# Side-chain swaps in a minibinder against an ascorbate-specific EIIA component

The starting design is a 63-residue minibinder that lays two helices against its target, the ascorbate-specific PTS system EIIA component from Bacillales.

Target sequence: MSLEMLTEDKINVKEYVATWEEAIKVAAQPLLDQAYFNPSYVDAMIDSVYRHGPYIVIAPEIAIAHARPNGNVNKVGLSLLKLHRHIDFGEKSHYASLIFVFSAVDTHSHLDILQSLARILGDVTTVNRLMQSQNAAEIVSIIKGVEQR

Starting design: DAEAAERRVSRVVRELMRRGAPGIWVIVFLRIFEAFYEVSGIPMSPRLKRLFREAYRFAKRNA

The two are predicted to dock like this:
Amino acid sequence: MSLEMLTEDKINVKEYVATWEEAIKVAAQPLLDQAYFNPSYVDAMIDSVYRHGPYIVIAPEIAIAHARPNGNVNKVGLSLLKLHRHIDFGEKSHYASLIFVFSAVDTHSHLDILQSLARILGDVTTVNRLMQSQNAAEIVSIIKGVEQR
Amino acid sequence: DAEAAERRVSRVVRELMRRGAPGIWVIVFLRIFEAFYEVSGIPMSPRLKRLFREAYRFAKRNA
Repeated sequence: MSLEMLTEDKINVKEYVATWEEAIKVAAQPLLDQAYFNPSYVDAMIDSVYRHGPYIVIAPEIAIAHARPNGNVNKVGLSLLKLHRHIDFGEKSHYASLIFVFSAVDTHSHLDILQSLARILGDVTTVNRLMQSQNAAEIVSIIKGVEQR
Repeated sequence: DAEAAERRVSRVVRELMRRGAPGIWVIVFLRIFEAFYEVSGIPMSPRLKRLFREAYRFAKRNA
């Protein structure tokens, strides 16, 4: 299982966004456009941050937006918004320039995907290369290079 | 199945601690595994929760 599903059409690279809510919406848009989930799943991810704080910021610069599905997710999906200027989530030490969106429909098939993501995001050198990336093709190339090792 | 997932997650977490992985690496794995349980709707067992608490302490000591 690899991160092959994170294709160029699932990756947006932007200079900045105005708010963390917009960051989640922009990151989710490619999956939403392809019917991976309904708009209510995007609302659920944003509402989860309101209720629980910015728990989706899992390490400096890295957020993984996700929510428990409620009949509103059709496919396992992964997308990424990479920002040149990070966005604050309203609490100190909670900011991100790598905002992933993740969705799932079953209990087991996506563990391999998330484990692969953890291996990449736990490597500081790889995260720094991703943060320096200029476009989606470069991001895909970095990820493929790491998975081939 | 839930038992297979727990065995696999537990094995990865214990391996990270055994090899002395950097604290940030451990935290990334723990947070991503927690996301897995949330989106899957599977509750974490008491044993797995205890392992995660241990791993978070390990991560803090090795940050």

Helix 2 of the binder supplies most of the interface. Its V28, F29, I32, F33 and F36 lie along a target helix that includes L111, L114, A118 and G122, while its R31, A35, E38 and V39 meet the target loops bearing Y55 and H66. Helix 1 adds R8 and V9 beside target L111. All structures and outcomes here are computed predictions, and none has been confirmed by experiment.

Round 1. The swap A5L, in helix 1, is predicted to bind far worse than the starting design. Alanine has no steady contact with the target, and the leucine variant cannot be placed reliably. A larger side chain may crowd the area around target L111, although no dependable contacts show this. The starting design remains the running best.

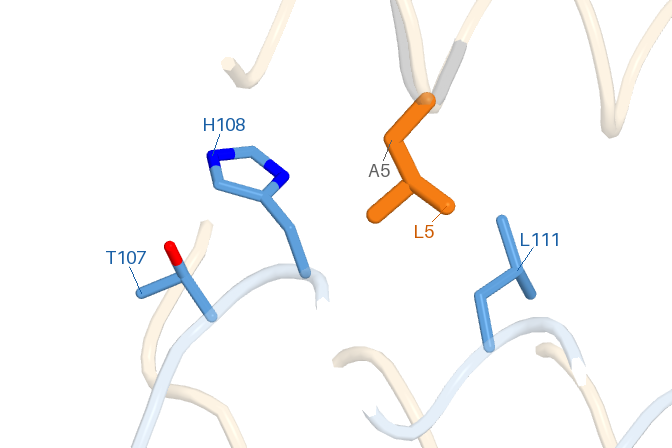
A5L is overlaid on the earlier design's pose near target T107, H108 and L111, with the old side chain gray, the new one orange and target residues blue. Dashes in these pictures mark polar contacts in a single prediction; a bond that most other predictions lack is treated as absent in the text.

Round 2. F29Y, in helix 2, is predicted to boost binding greatly. Tyrosine rests against target A118 and R119 just as phenylalanine does, and binder W25 now reaches R119 too. The added hydroxyl plausibly suits the polar surroundings of the arginine while the ring preserves the packing, though no new hydrogen bond appears. This variant becomes the running best.

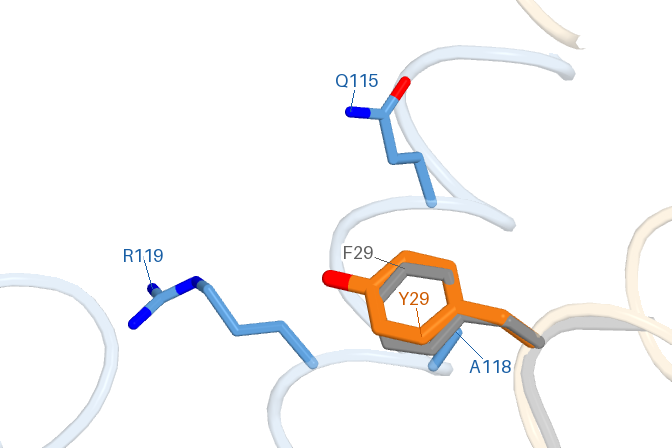
F29Y is shown with target Q115, A118 and R119.

Round 3. A5V is predicted to be tolerated, with binding about level with the running best. Alanine only grazes target L111 in this design, and valine extends that light touch to T107 and H108. Such glancing contacts apparently add little at the edge of the interface, so alanine stays.

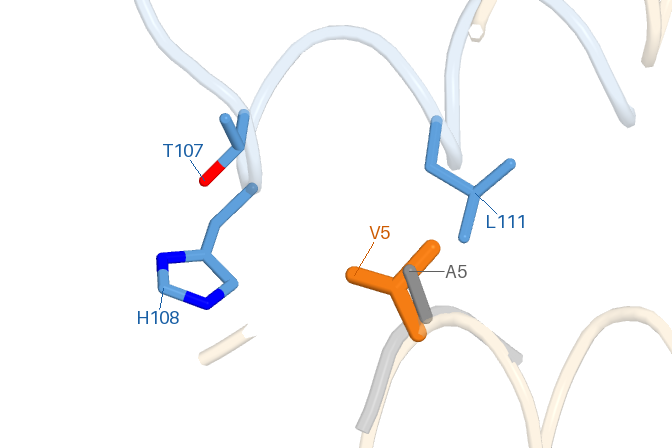
A5V appears beside target T107, H108 and L111.

Round 4. With R8S, in helix 1, the design is predicted to bind worse. Arginine lies against target L111, forms a salt bridge with D112 and hydrogen-bonds to Q115. Serine, short and uncharged, merely brushes L111 and Q115. The loss of both reach and charge is the likely cost, and R8 is retained.

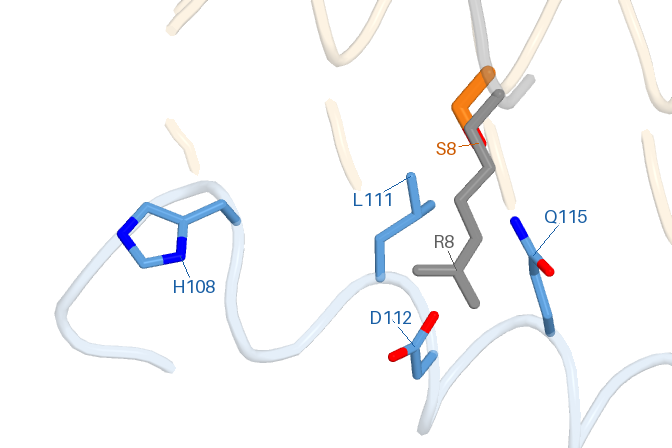
R8S is drawn with target H108, L111, D112 and Q115.

Round 5. The helix 2 swap I27M leaves predicted binding about the same. Isoleucine just reaches target I58, whereas methionine finds no lasting partner. Binder F36 also loses contact with target T107, and binder E38 with target Y55, at no evident cost. Position 27 seems peripheral, and the running best is unchanged.

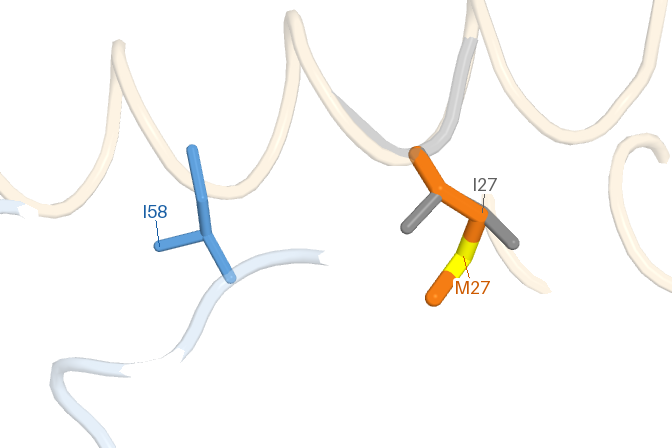
I27M is shown near target I58.

Round 6. Y29Q is predicted to be very damaging. The tyrosine ring covers target A118 and R119, but glutamine only skims Q115 and A118, and neighbouring binder V28 loses its own contact with A118. Polarity alone seems a poor substitute for a broad, flat surface against the target helix. Tyrosine is kept.

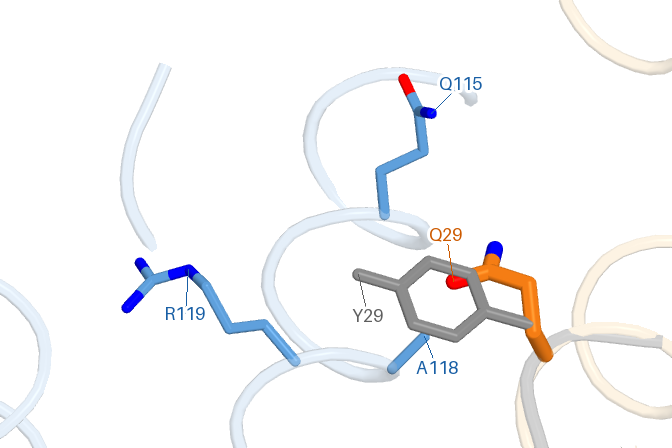
Y29Q appears with target Q115, A118 and R119.

Round 7. A5S is predicted to diminish binding, and is set aside. Serine lightly touches target H108 and L111, a small change from alanine, while farther away binder W25 parts from target R119 and binder E38 from target Y55. The local contacts do not explain the result, though serine's weaker preference for helices may contribute.

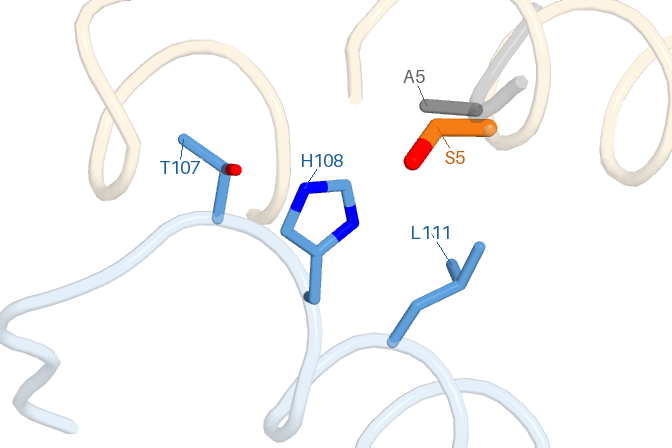
A5S is drawn beside target T107, H108 and L111.

Round 8. The variant carrying V9S, in helix 1, is predicted to bind much worse. Valine sits against target L111, which binder R8, F33 and F36 also surround. With serine, the complex has no trustworthy arrangement. A small polar group probably weakens this hydrophobic cluster, where both binder helices meet the target. V9 stays.

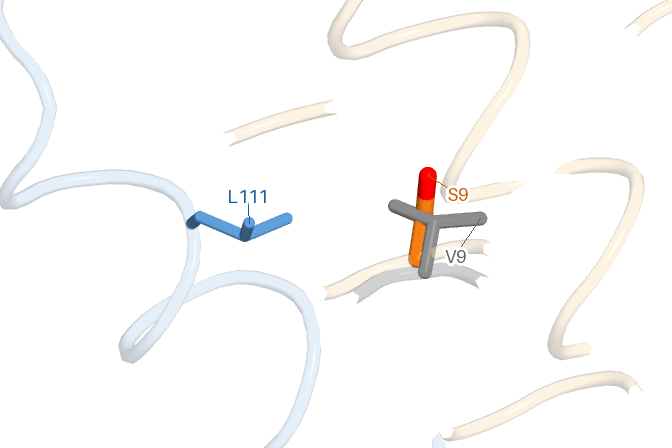
V9S is shown with target L111.

Round 9. Y29H is predicted to diminish binding sharply. The binder's placement becomes uncertain, so nothing can be said about what replaces tyrosine's contacts with target A118 and R119. Histidine is aromatic but smaller and more polar, which suggests that ring size and hydrophobic surface both matter here. The running best keeps Y29.

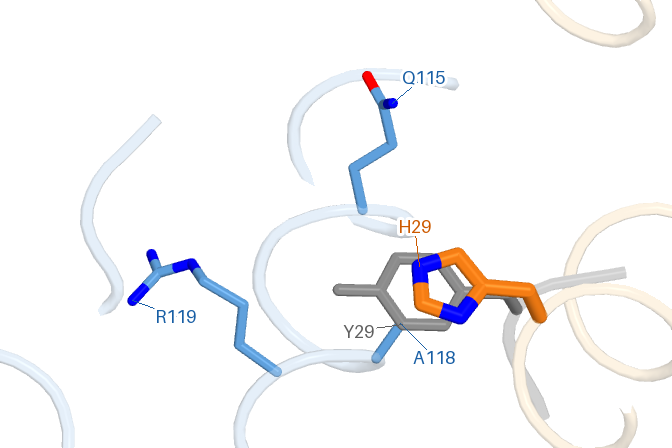
Y29H appears alongside target Q115, A118 and R119.

Round 10. R31V, in helix 2, is predicted to be severely damaging, and is dropped. Arginine donates a hydrogen bond to the backbone of target Y55 and leans on I58. The valine variant yields no reliable complex. Valine's side chain is short and cannot donate a hydrogen bond, so an anchor to this loop is presumably lost.

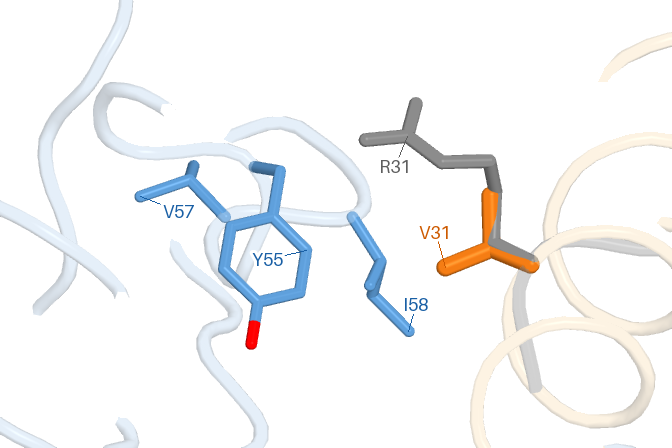
R31V is overlaid on the earlier design's pose with target Y55, V57 and I58.

Round 11. With S40H, near the end of helix 2, the design is predicted to bind far worse. Serine hydrogen-bonds to target H110, while the histidine variant has no well-defined position on the target. The imidazole ring may be too bulky for the space between the target loops. Serine remains.

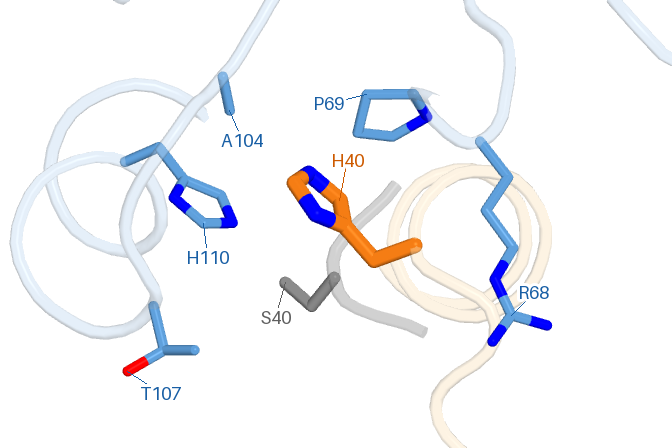
S40H is overlaid on the earlier design's pose among target R68, P69, A104, T107 and H110.

Round 12. V39A is predicted to diminish binding greatly. Valine, late in helix 2, contacts target H66, F102 and A104, and alanine keeps only F102. Elsewhere, binder W25 trades target R119 for a hydrogen bond to the G122 backbone, binder E38 shifts its packing from target Y55 to R68, and binder S40 loses its bond to target H110. Alanine probably leaves this recess underfilled, and valine is retained.

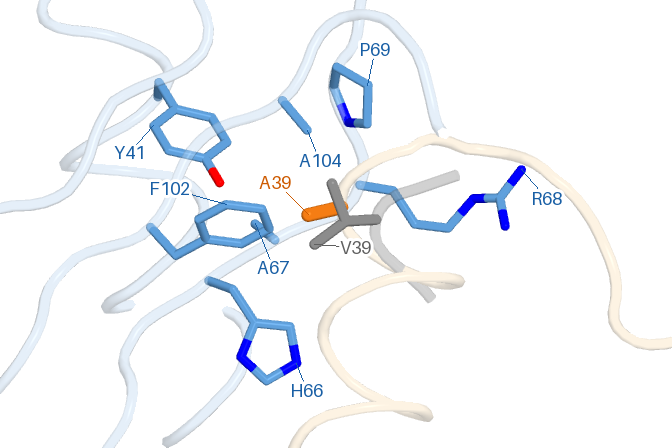
V39A is shown with target residues including H66, R68, F102 and A104.

Round 13. A35I, within helix 2, is predicted to be highly advantageous. Alanine touches only target H66, whereas isoleucine also reaches I64 on a strand and L114 on the helix. The branched hydrocarbon appears to fill hydrophobic space that alanine leaves empty. The gain comes even though binder V39 loses target F102 and binder S40 loses its hydrogen bond to target H110, so neither contact seems essential. I35 joins Y29 in the running best.

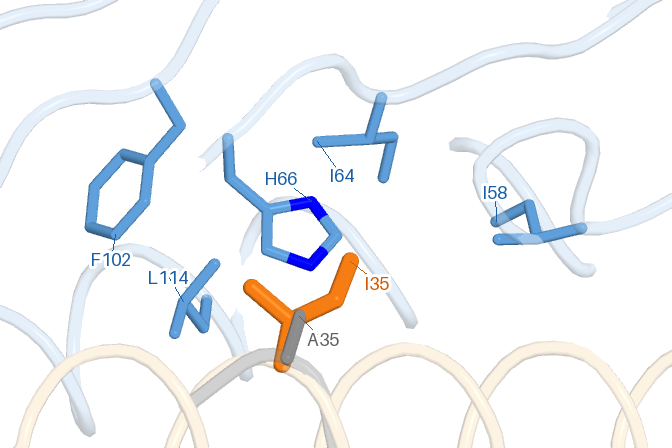
A35I is drawn among target I58, I64, H66, F102 and L114.

Round 14. The design with W25K, early in helix 2, is predicted to bind better. Tryptophan by now lies against target G122 and D123. Lysine keeps only G122, and binder V28 loses target A118, so the contacts do not account for the improvement. A positive charge near target D123 might help, but no salt bridge is seen. K25 is carried forward.

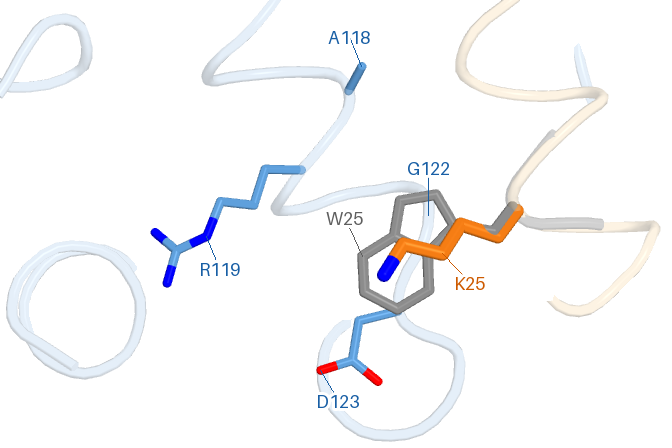
W25K appears with target A118, R119, G122 and D123.

Round 15. I27V is predicted to be neutral. Isoleucine and valine both make only faint contact with target I58, so trimming a carbon changes little. Together with the methionine result, this suggests that the interface depends little on position 27. The running best keeps isoleucine.

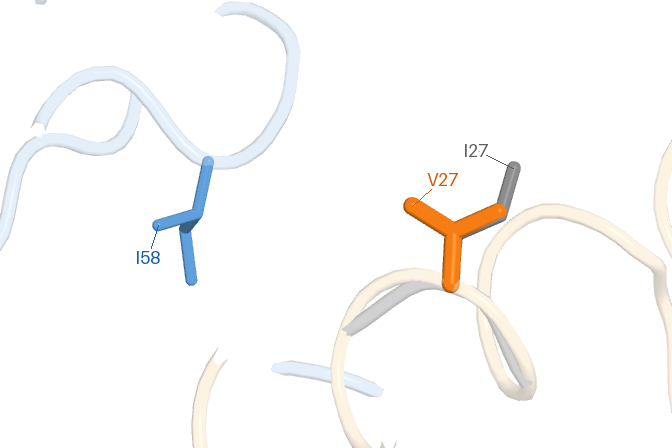
I27V is shown beside target I58.

Round 16. Y29I is predicted to bind worse than the running best. Isoleucine holds on to target A118 but lacks tyrosine's contact with R119, and binder I32 loses target L117. A compact aliphatic side chain seems unable to span this stretch of helix as the ring does, so tyrosine stays.

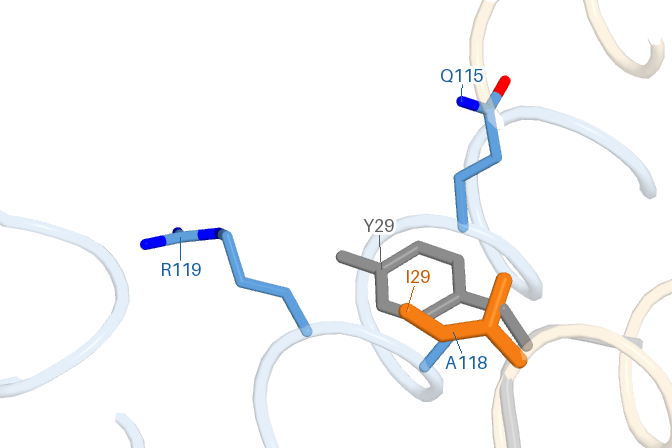
Y29I is drawn with target Q115, A118 and R119.

Round 17. V39L is predicted to be tolerated, with no clear change in binding. Leucine preserves valine's contacts with target H66 and A104 and adds A67 and F102, but binder I35 no longer reaches target L114. The extra packing may be offset by that loss one helical turn away. The swap is not adopted.

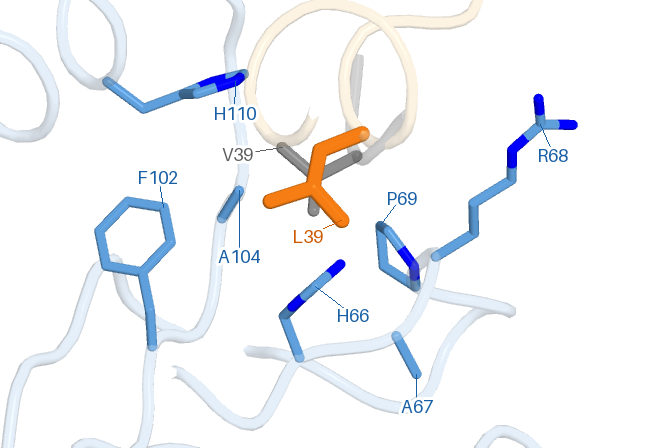
V39L appears among target residues including H66, A67, F102 and A104.

Round 18. V28Y, in helix 2, is predicted to be strongly damaging. Valine fits against target L121 and G122, and tyrosine reaches A59 and I62 as well. Farther along, binder V39 regains target F102 while binder F36 loses target H110. The large ring may lever the helix out of its preferred position, in which case wider contact comes with a poorer fit. Valine is kept.

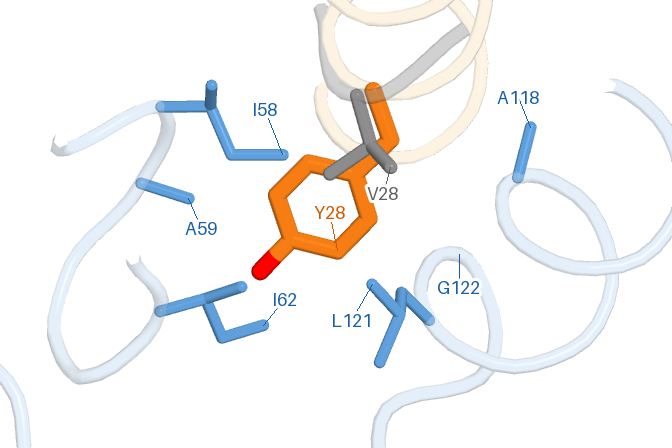
V28Y is shown with target residues including A59, I62, L121 and G122.

The best design overall is the running best from round 14, W25K+F29Y+A35I, which is predicted to bind far better than the starting design. Its interface is modelled with confidence.

Final design: DAEAAERRVSRVVRELMRRGAPGIKVIVYLRIFEIFYEVSGIPMSPRLKRLFREAYRFAKRNA

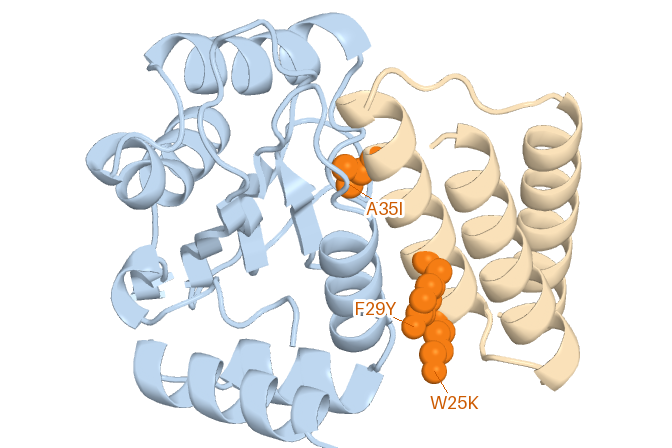
The whole final complex shows the target in pale blue and the binder in pale orange, with the side chains that differ from the start as orange spheres.

For this target, the predictions favor a binder helix with a closely fitted hydrophobic face. Binder I32, F33 and F36 form its centre, against target I58, I64, L111 and L114, although their importance is inferred from contacts alone. Position 35 does much better with isoleucine than alanine, reaching target I64 and L114. Position 29 prefers tyrosine over target A118 and R119 to phenylalanine, isoleucine, histidine or glutamine. Position 39 suits valine or leucine beside target H66 and A104, and valine serves at both 9 and 28.

Around that face, the predictions favor long, charged side chains: binder R8 for target D112 and Q115, binder R31 for the backbone of target Y55, and lysine over tryptophan at 25. Binder E38, never varied, adds modelled hydrogen bonds to target Y55 and H66. Position 27 accepts isoleucine, valine or methionine, and position 5 accepts alanine or valine. The changes to avoid are large side chains at 5, 28 and 40, serine at 5, 8 and 9, and shortening the side chain at 31 or 39.